# Substitutions in a minibinder against a tetratricopeptide repeat protein

The target is a tetratricopeptide repeat protein from Mycobacteriaceae.

Target sequence: MTQQELPAPLAELTGLMTECASNGDYAGAARQANELVTLCRATLGERHPTALELKVSLATLQLRAGDDAVAYEEFARLIPDLVEVLGPDHLSTLTARHLLAGRQQPSLSSLAEWSQLFADEQRVLGAEHESVLVAREKVAEKRWEIGDLVGAMAEGEQVLTARRRVLGDDHADTLGTRLMLAIWRGRAGDIPAAVAELEPLIGDLRDKLGHDHVHLLMARHMFTLWAPDRGGVADEVAAWEALVAEEARVLGDQHPVTVAARHELAGWSARQDGEADESDGHGPLGWSTS

Starting binder sequence: MKKKFDIKEFFDEAYESSSSSSSSSSSTSVAILSSAISLFMELKKKGLLSDKEKENNEKFLKAAKKLYKKSGSPDMQALLKRI

Predicted starting complex, target first:
């Protein structure tokens, strides 16, 4: 082939990639990004700054598409080149480090790594940048995981304050931070405070994010777990039946949240069966599959 | 799944789902666009684009400006000024 013309129009590939990404078609966006990487490699070279930036973008799209193992392997492979060619403070270098750190198991070294990443990102991007707030939230999460509950909640409150200011009260990330802190408060032993925070949060999540948002389902799940209906076992069975149905429909039958709800339903159903036996042994006649 | 409910596993799954949803989508789109514009400018500088490809890429740049004008990303705003 002659070198007079490129095999594909740059504008077309970039337009398709951008359109796919805005529509949530991350696999489609990744395919287009891969063609841009190929074009960039062929014209500018494998280690050209633009090629490296596109490779980080491709790996990010692969992660968003659910190809986690491929994306993490690529981030790990890219980071030495990113540091050498672009520098440790370049946005693509920080992005690759940030996203790769998301695969780590909880540990003291994981807290140290997220703390360093938070410090680096804060210095380069500023305290209220969305990546910095995510990194700070991860620091809070890692503190929680090693038993520093007070430190975790203090960091989480800082994230919440910043997200309210930057994103507003109705933003999904702001509401998600409220949810995390409410759940942590209940797990730390203050279930009444957690329930008091969850109740209005459920309304806000429903009104702002909609019936199918994962944060709403989680808030309802924890609220049902920690504030059981005082109307009796039958009301609890009905509440967990509704949650299982919604979680299965939205998240899938095998989603851990759905599995947890089924576990709760099984426990409450067993209690309901025991009450039916004690009261009269009289169950529904002929119409149930039981 | 044969083991008891693990509340840590439950929270880990929920956090991953929530942290990946909206803000990184916008940032990812801006990063992709910035890299693609840089590639276009390098190819143009090297004389590797036909007149048709230059025209097509200018149409793309116009569409990209419209799409991402509202993003608020500092990197995208800086890039838009260069275009």
């Amino acid at each position: 082939m002659t070198q007079q013309e490129l095999p594909a129009p740059l504008a077309e590939l970039t337009g398709l990639m951008t359109e796919c990404a805005s529509n949530g078609d991350y696999a489609g966006a990744a395919r287009q990004a891969n063609e841009l990487v190929t074009l960039c490699r062929a014209t500018l070279g494998e280690r050209h700054p633009t090629a490296l930036e596109l490779k980080v973008s491709l790996a990010t799209l692969q992660l968003r598409a659910g190809d986690d193992a491929v994306a993490y392997e690529e981030f790990a492979r890219l980071i030495p080149d990113l540091v050498e060619v672009l520098g440790p403070d370049h946005l693509s270098t920080l992005t690759a480090r940030h996203l790769l750190a998301g695969r780590q198991q909880p540990s003291l070294s994981s807290l140290a790594e997220w703390s360093q990443l938070f410090a680096d990102e804060q210095r380069v991007l500023g305290a209220e940048h969305e990546s910095v707030l995510v990194a700070r939230e991860k620091v809070a999460e890692k503190r929680w995981e090693i038993g520093d509950l007070v430190g975790a909640m203090a960091e989480g409150e800082q994230v919440l304050t910043a997200r309210r200011r930057v994103l507003g009260d109705d933003h999904a990330d702001t509401l998600g931070t409220r949810l995390m802190l409410a759940i942590w408060r209940g797990r730390a032993g203050d279930i009444p405070a957690a329930v008091a925070e969850l109740e209005p949060l459920i309304g806000d999540l429903r009104d702002k994010l909609g019936h199918d948002h994962v944060h709403l389902l989680m808030a309802r799940h924890m609220f049902t777990l920690w504030a059981p209906d005082r109307g009796g076992v039958a009301d609890e069975v009905a509440a967990w039946e509704a949650l299982v149905a919604e979680e299965a429909r939205v998240l899938g039958d095998q989603h851990p949240v759905t599995v947890a709800a089924r576990h709760e339903l099984a426990g409450w159903s067993a209690r309901q069966d025991g009450e039916a036996d004690e009261s009269d042994g009289h169950g529904p006649l002929g119409w149930s599959t039981s | 799944m044969k083991k008891k409910f693990d509340i840590k596993e439950f929270f880990d799954e929920a956090y991953e789902s929530s942290s990946s949803s909206s803000s990184s989508s916008s940032s990812t789109s801006v990063a992709i666009l910035s890299s693609a514009i840089s590639l276009f400018m390098e190819l143009k500088k090297k004389g590797l684009l036909s007149d048709k490809e230059k025209e097509n890429n200018e149409k793309f740049l116009k569409a990209a400006k419209k799409l991402y004008k509202k993003s608020g990303s500092p990197d995208m705003q800086a890039l838009l000024k260069r275009i």

All structures and effects on binding described here are computed predictions, plausible but not measured.

## 1. S24F and L39F

The S24F/L39F variant's predicted grip on the target is tighter than before. Both positions lie in the binder's first helix. The binder's Leu39 rests against target Leu10, Cys40, Thr50 and Leu54. Phe39 keeps these partners and also reaches the target's Leu36, Leu39 and Leu44, suggesting that the larger ring fills this hydrophobic pocket more completely.

At position 24, the serine's hydrogen bond to target Arg64 gives way to phenylalanine packing against target Leu99. Either substitution could be responsible for the gain, and both enter the parent sequence, on which further variants are built.

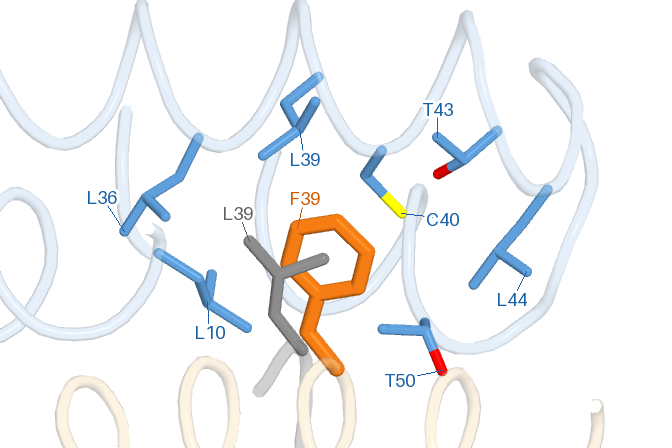
L39F, with the old side chain in gray, the new one in orange, and target residues including Leu10, Leu36, Cys40 and Leu44 in blue. The close-ups each come from a single predicted structure, whose polar contacts are dashed; only those that persist from model to model count as bonds in the text.

## 2. E13F and F39Y

The E13F/F39Y variant's computed binding is far weaker than that of the parent sequence. In the parent, Glu13 of the first helix lies against target His255 and Pro256, while Phe39 occupies the leucine-rich pocket. The variant removes a charge at one site and adds a polar hydroxyl at the other. It cannot be placed reliably on the target, so no new contacts show which change matters. Neither is kept.

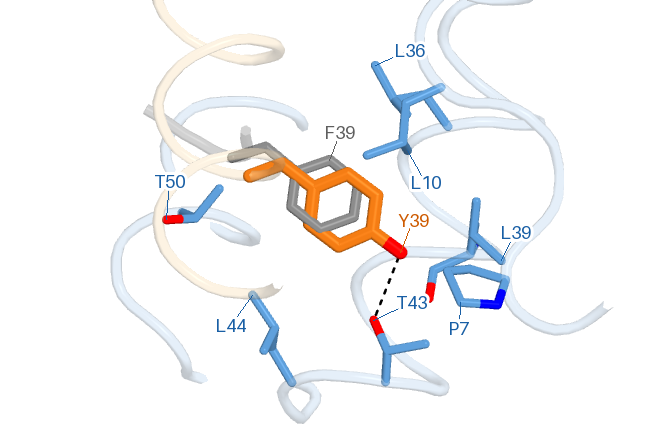
F39Y with target residues including Leu10, Leu36, Thr43 and Thr50.

## 3. L48S

According to the structural model, L48S decreases binding to the target. The binder's Leu48 sits in the loop after the first helix and only grazes target Thr43 and Leu44, and the serine variant has no dependable bound structure. So light a contact hardly explains the loss, though the leucine may help support the binder's own fold. The parent sequence keeps Leu48.

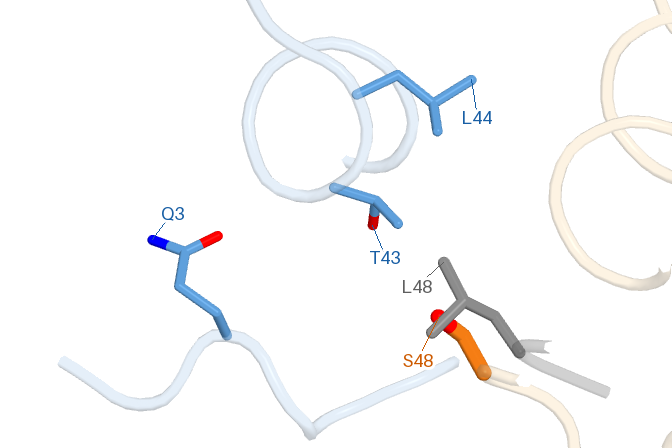
L48S with target Gln3, Thr43 and Leu44.

## 4. E42K

Modeling suggests that, with E42K, the binder loses much of its affinity for the target. Glu42, late in the first helix, leans on target Leu44 and His48 and forms a hydrogen bond with the histidine. Lysine reverses the charge and cannot accept a hydrogen bond as a carboxylate does. That is a plausible cause, although the variant's position on the target is too uncertain to confirm it. Glu42 stays.

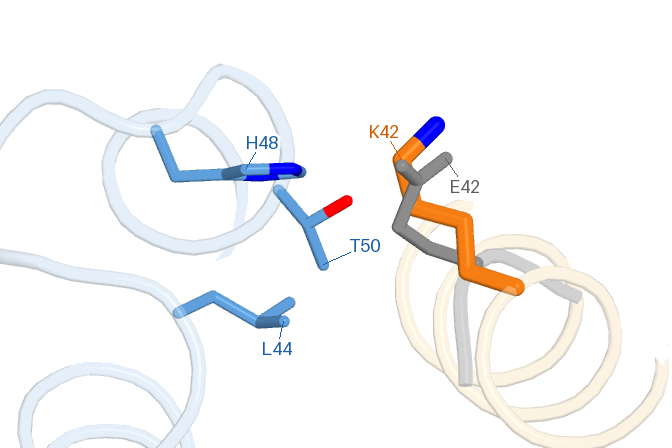
E42K with target Leu44, His48 and Thr50.

## 5. S35D and E42G

The S35D/E42G variant's grip is expected to be far looser than before. The parent's Ser35, in the first helix, fits against target Glu53 and Leu54 and hydrogen bonds to target Ser57. Aspartate would bring a negative charge next to that glutamate. Glycine at 42 gives up the side chain that bonds to target His48, and it also tends to destabilize helices. No trustworthy complex emerges, and either change could be to blame, so both are dropped.

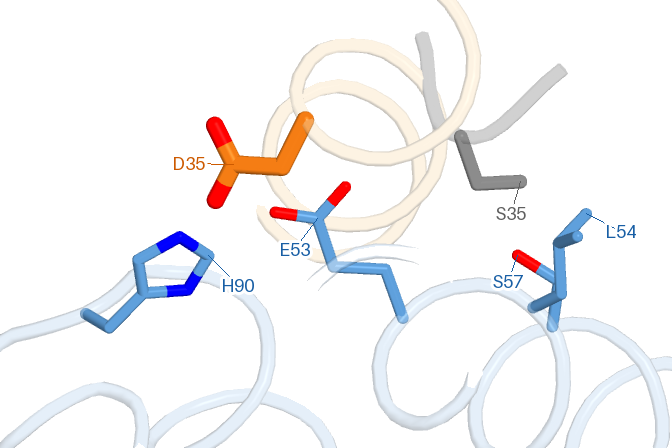
S35D, with the variant laid onto the earlier design's pose, beside target Glu53, Leu54, Ser57 and His90.

## 6. I7W

For I7W, modeled binding is on par with that of the parent sequence. Ile7, at the start of the first helix, contacts target Ile183 and Arg187. Tryptophan retains both and extends to target Met222 and Trp226, while the binder's Tyr15 and Ser18 pick up target Met180 and His215, respectively. The contacts do not explain why this brings no benefit, a reminder that touching more of the target need not improve a design. The substitution is not adopted.

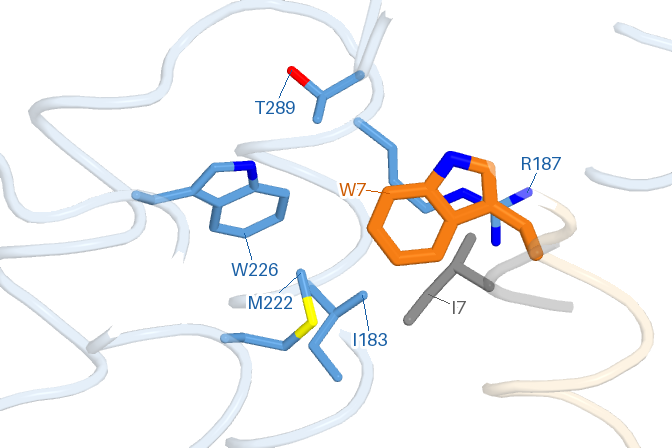
I7W with target residues including Ile183, Arg187, Met222 and Trp226.

## 7. F39L and L43I

According to the structural model, F39L with L43I decreases binding. The first substitution returns the pocket residue to the smaller leucine. The second, a helical turn away, replaces a leucine lying against target Leu44 with an isomer that branches closer to the backbone. Both could loosen the local fit, but no clear binding arrangement is predicted and their effects cannot be separated here. The parent sequence is unchanged.

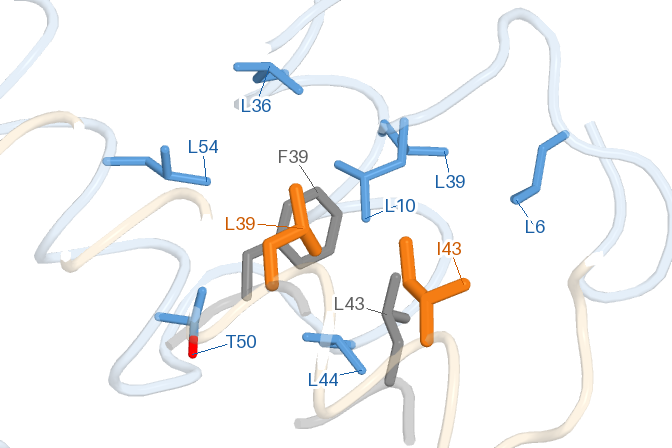
F39L and L43I with target residues including Leu10, Leu36, Leu44 and Leu54.

## 8. M41Q and F60L

Modeling suggests that the binder retains its affinity with M41Q and F60L. Position 41, in the first helix, makes no lasting target contact as either methionine or glutamine. In the second helix, Phe60 covers target Thr14 and Gly15, whereas Leu60 meets only Thr14. A smaller hydrophobic side chain appears adequate on this patch, but the pair offers no advantage and is not carried forward.

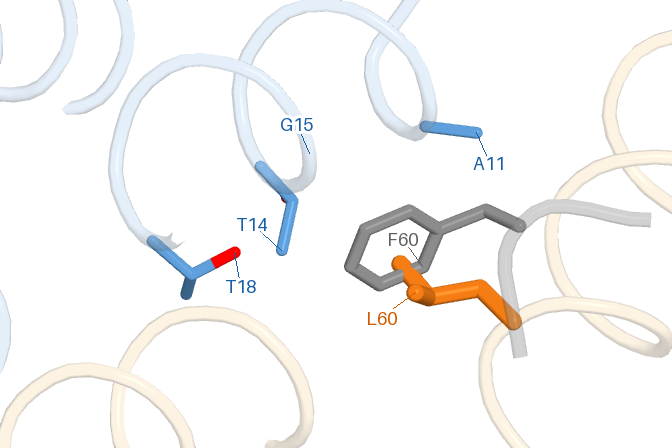
F60L with target Ala11, Thr14, Gly15 and Thr18.

## 9. F11Y

The F11Y variant's predicted grip is no tighter or looser than before. Phe11, early in the first helix, sits against target Met180 and Met218, and Tyr11 settles against target Ile183 instead. Exchanging one hydrophobic surface for another may roughly balance out, with the hydroxyl accommodated at little cost. The parent sequence keeps Phe11.

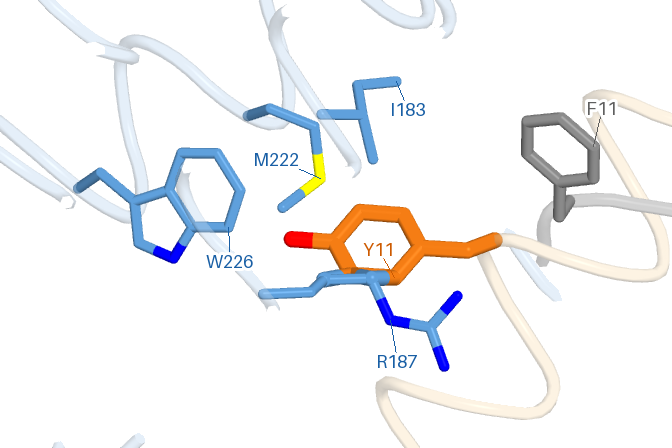
F11Y, with the old binder laid onto the new pose, beside target Ile183, Arg187, Met222 and Trp226.

## 10. A31I

With A31I, computed binding is far stronger than that of the parent sequence. Ala31, in the first helix, only brushes target Ser57. Isoleucine reaches target Val56, Thr60, Leu91 and Thr95, and its backbone forms a hydrogen bond with Ser57. The likely explanation is that its branched hydrocarbon fills a largely nonpolar space that alanine's methyl group leaves empty.

The binder also shifts on the target. Its Lys8 now meets target Arg187, its Ser18 meets target Val214, and its Thr28 hydrogen bonds to target Arg64, so some of the gain may arise away from the substitution. A31I joins S24F and L39F in the parent sequence.

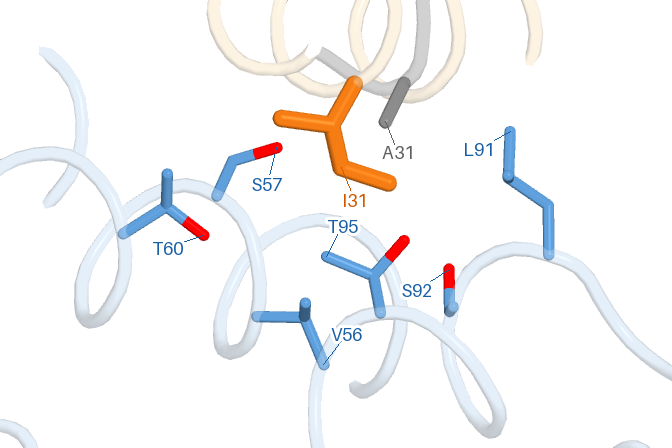
A31I with target residues including Val56, Ser57, Thr60, Leu91 and Thr95.

## 11. S20Q and L67K

According to the structural model, S20Q with L67K leaves binding essentially unaffected. Neither serine nor glutamine at position 20 of the first helix engages the target consistently. In the second helix, Leu67 has no stable target partner, and Lys67 just skims target Ser22. Elsewhere, gains such as binder Phe11 against target Met180 may offset losses such as binder Phe60 against target Thr18. Neither substitution is kept.

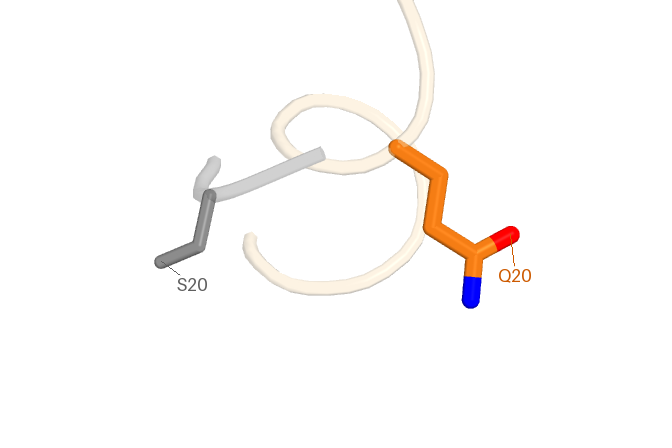
S20Q, with the old binder laid onto the new pose and no target residue near enough to be drawn.

## 12. L67K

Modeling suggests that the binder retains its affinity with L67K alone. Here the lysine forms a hydrogen bond to target Ser22, which the leucine side chain cannot do. Binder Ile7 also gains contact with target Arg187, while binder Ser18 loses target Val214. A hydrogen bond at the edge of an interface often adds little because water can satisfy the same groups, which may be the case here. Leu67 remains.

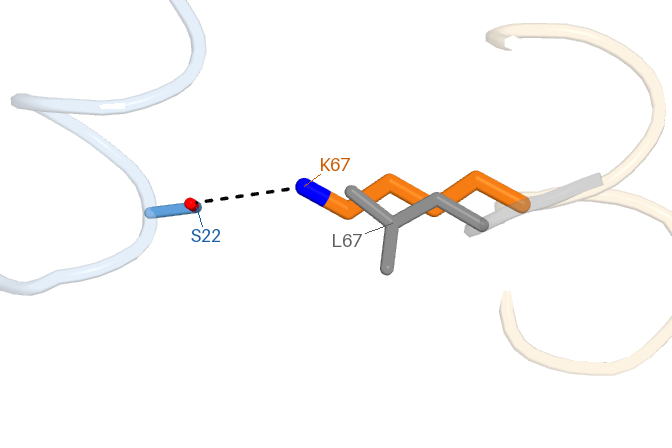
L67K with target Ser22.

## 13. L43V

The L43V variant's modeled grip is far looser than before. The binder's Leu43 presses against target Leu44, but the shorter valine scarcely reaches that residue or target Thr43. Distant contacts change too: binder Phe11, Ser18 and Phe60 lose target Ile183, Val214 and Thr18, respectively, while binder Leu33 gains Thr18.

Like the isoleucine in variant 7, valine branches next to the backbone and suits a helix less well than leucine. Both reach and shape may therefore matter, and Leu43 stays.

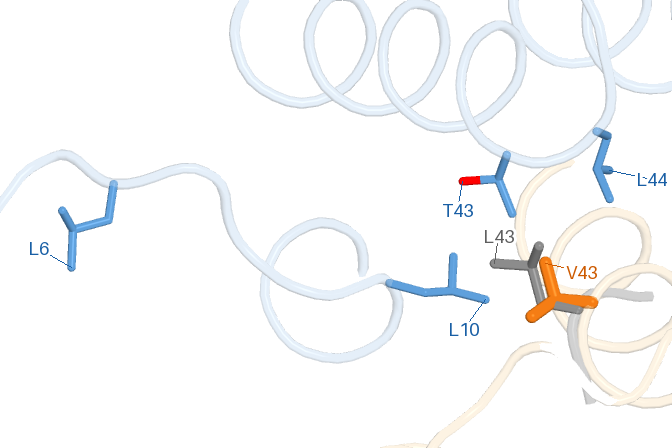
L43V with target Leu6, Leu10, Thr43 and Leu44.

## 14. F39Y

Assessed on its own, F39Y gives predicted binding far weaker than that of the parent sequence. Phe39 is surrounded by target leucines together with Cys40 and Thr50, whereas the tyrosine variant finds no convincing placement. The added hydroxyl probably crowds the pocket or is buried without a good hydrogen-bonding partner. This substitution could thus account for the loss in variant 2, although that does not show E13F to be harmless. Phe39 is retained.

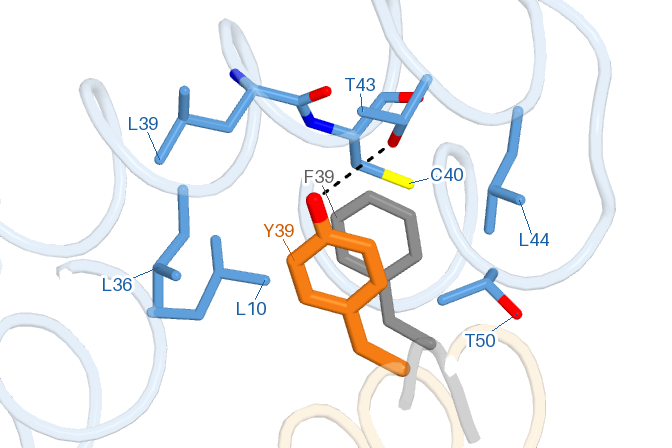
F39Y with target residues including Leu10, Leu36, Cys40 and Leu44.

## 15. S20Q and F39L

According to the structural model, S20Q with F39L decreases binding. Leucine at 39 still occupies the pocket but no longer reaches the target's Leu39 and Leu44, and binder Phe60 loses target Thr18. Gln20 makes glancing contact with target Gly102 and Lys138, where serine has no steady partner. Because variants 11 and 12 suggest that S20Q matters little, the smaller pocket residue is the likelier cause. The parent sequence stands.

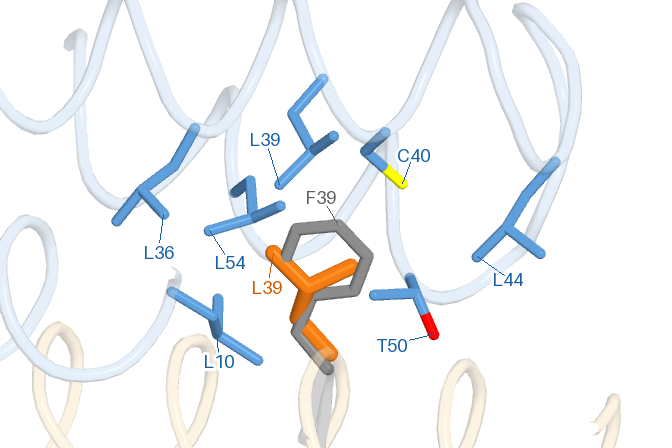
F39L with target residues including Leu10, Leu39, Leu44 and Leu54.

## 16. D6S and S35P

Modeling suggests that the binder loses a great deal of affinity with D6S and S35P. Position 6, in the loop before the first helix, has no persistent target contact in either form. Pro35 still lies against target Glu53 and Leu54 but lacks the hydrogen bond to target Ser57. Nearby, binder Thr28 loses its packing against target Thr60, and binder Ile31 loses target Leu91. Proline's tendency to distort helices makes it the main suspect, although it is not tested alone. Neither substitution is kept.

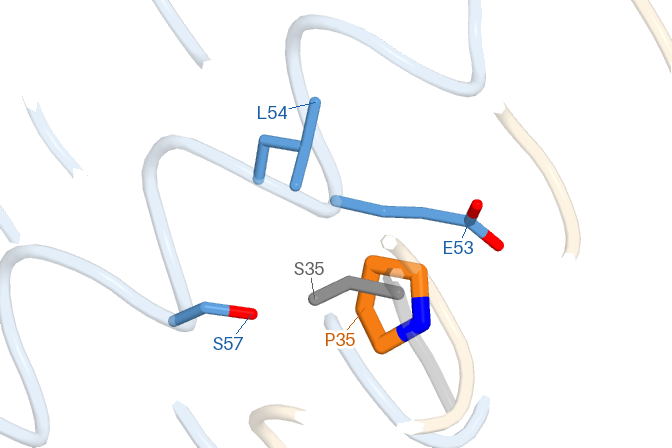
S35P with target Glu53, Leu54 and Ser57.

## The resulting design and what the target favors

The best design is variant 10, which carries S24F, A31I and L39F. It is predicted to bind far better than the starting sequence, and its interface is modeled with confidence.

Final binder sequence: MKKKFDIKEFFDEAYESSSSSSSFSSSTSVIILSSAISFFMELKKKGLLSDKEKENNEKFLKAAKKLYKKSGSPDMQALLKRI

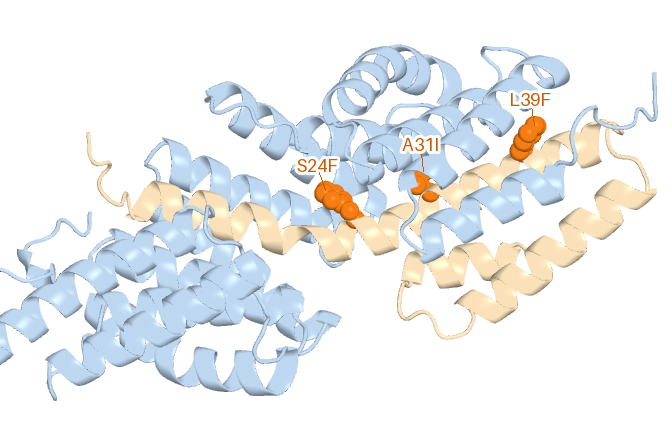
The whole final complex, with the target in pale blue, the binder in pale orange, and the side chains from S24F, A31I and L39F as orange spheres.

The predictions favor a long first helix whose hydrophobic side chains closely fit the target's nonpolar recesses. Isoleucine at 31 gives the clearest single gain. Phenylalanine at 39 appears preferable to leucine and is far preferable to tyrosine, and position 43 does best with leucine among the residues tried. Phe24 lies against target His98 and Leu99, though its own contribution is never isolated. Among these hydrophobic residues, the predictions favor keeping a small hydrogen-bonding serine at 35, facing target Ser57, and a glutamate at 42, facing target His48.

The changes tried at binder positions 7, 11, 20, 41, 60 and 67 appear to make little predicted difference, even when they add contacts. The predictions argue against a hydroxyl on the ring at 39, a positive charge at 42, a short branched residue at 43 and serine in place of the loop's Leu48. With less certainty, because they are tested only in pairs, aspartate or proline at 35 and glycine at 42 are also best avoided.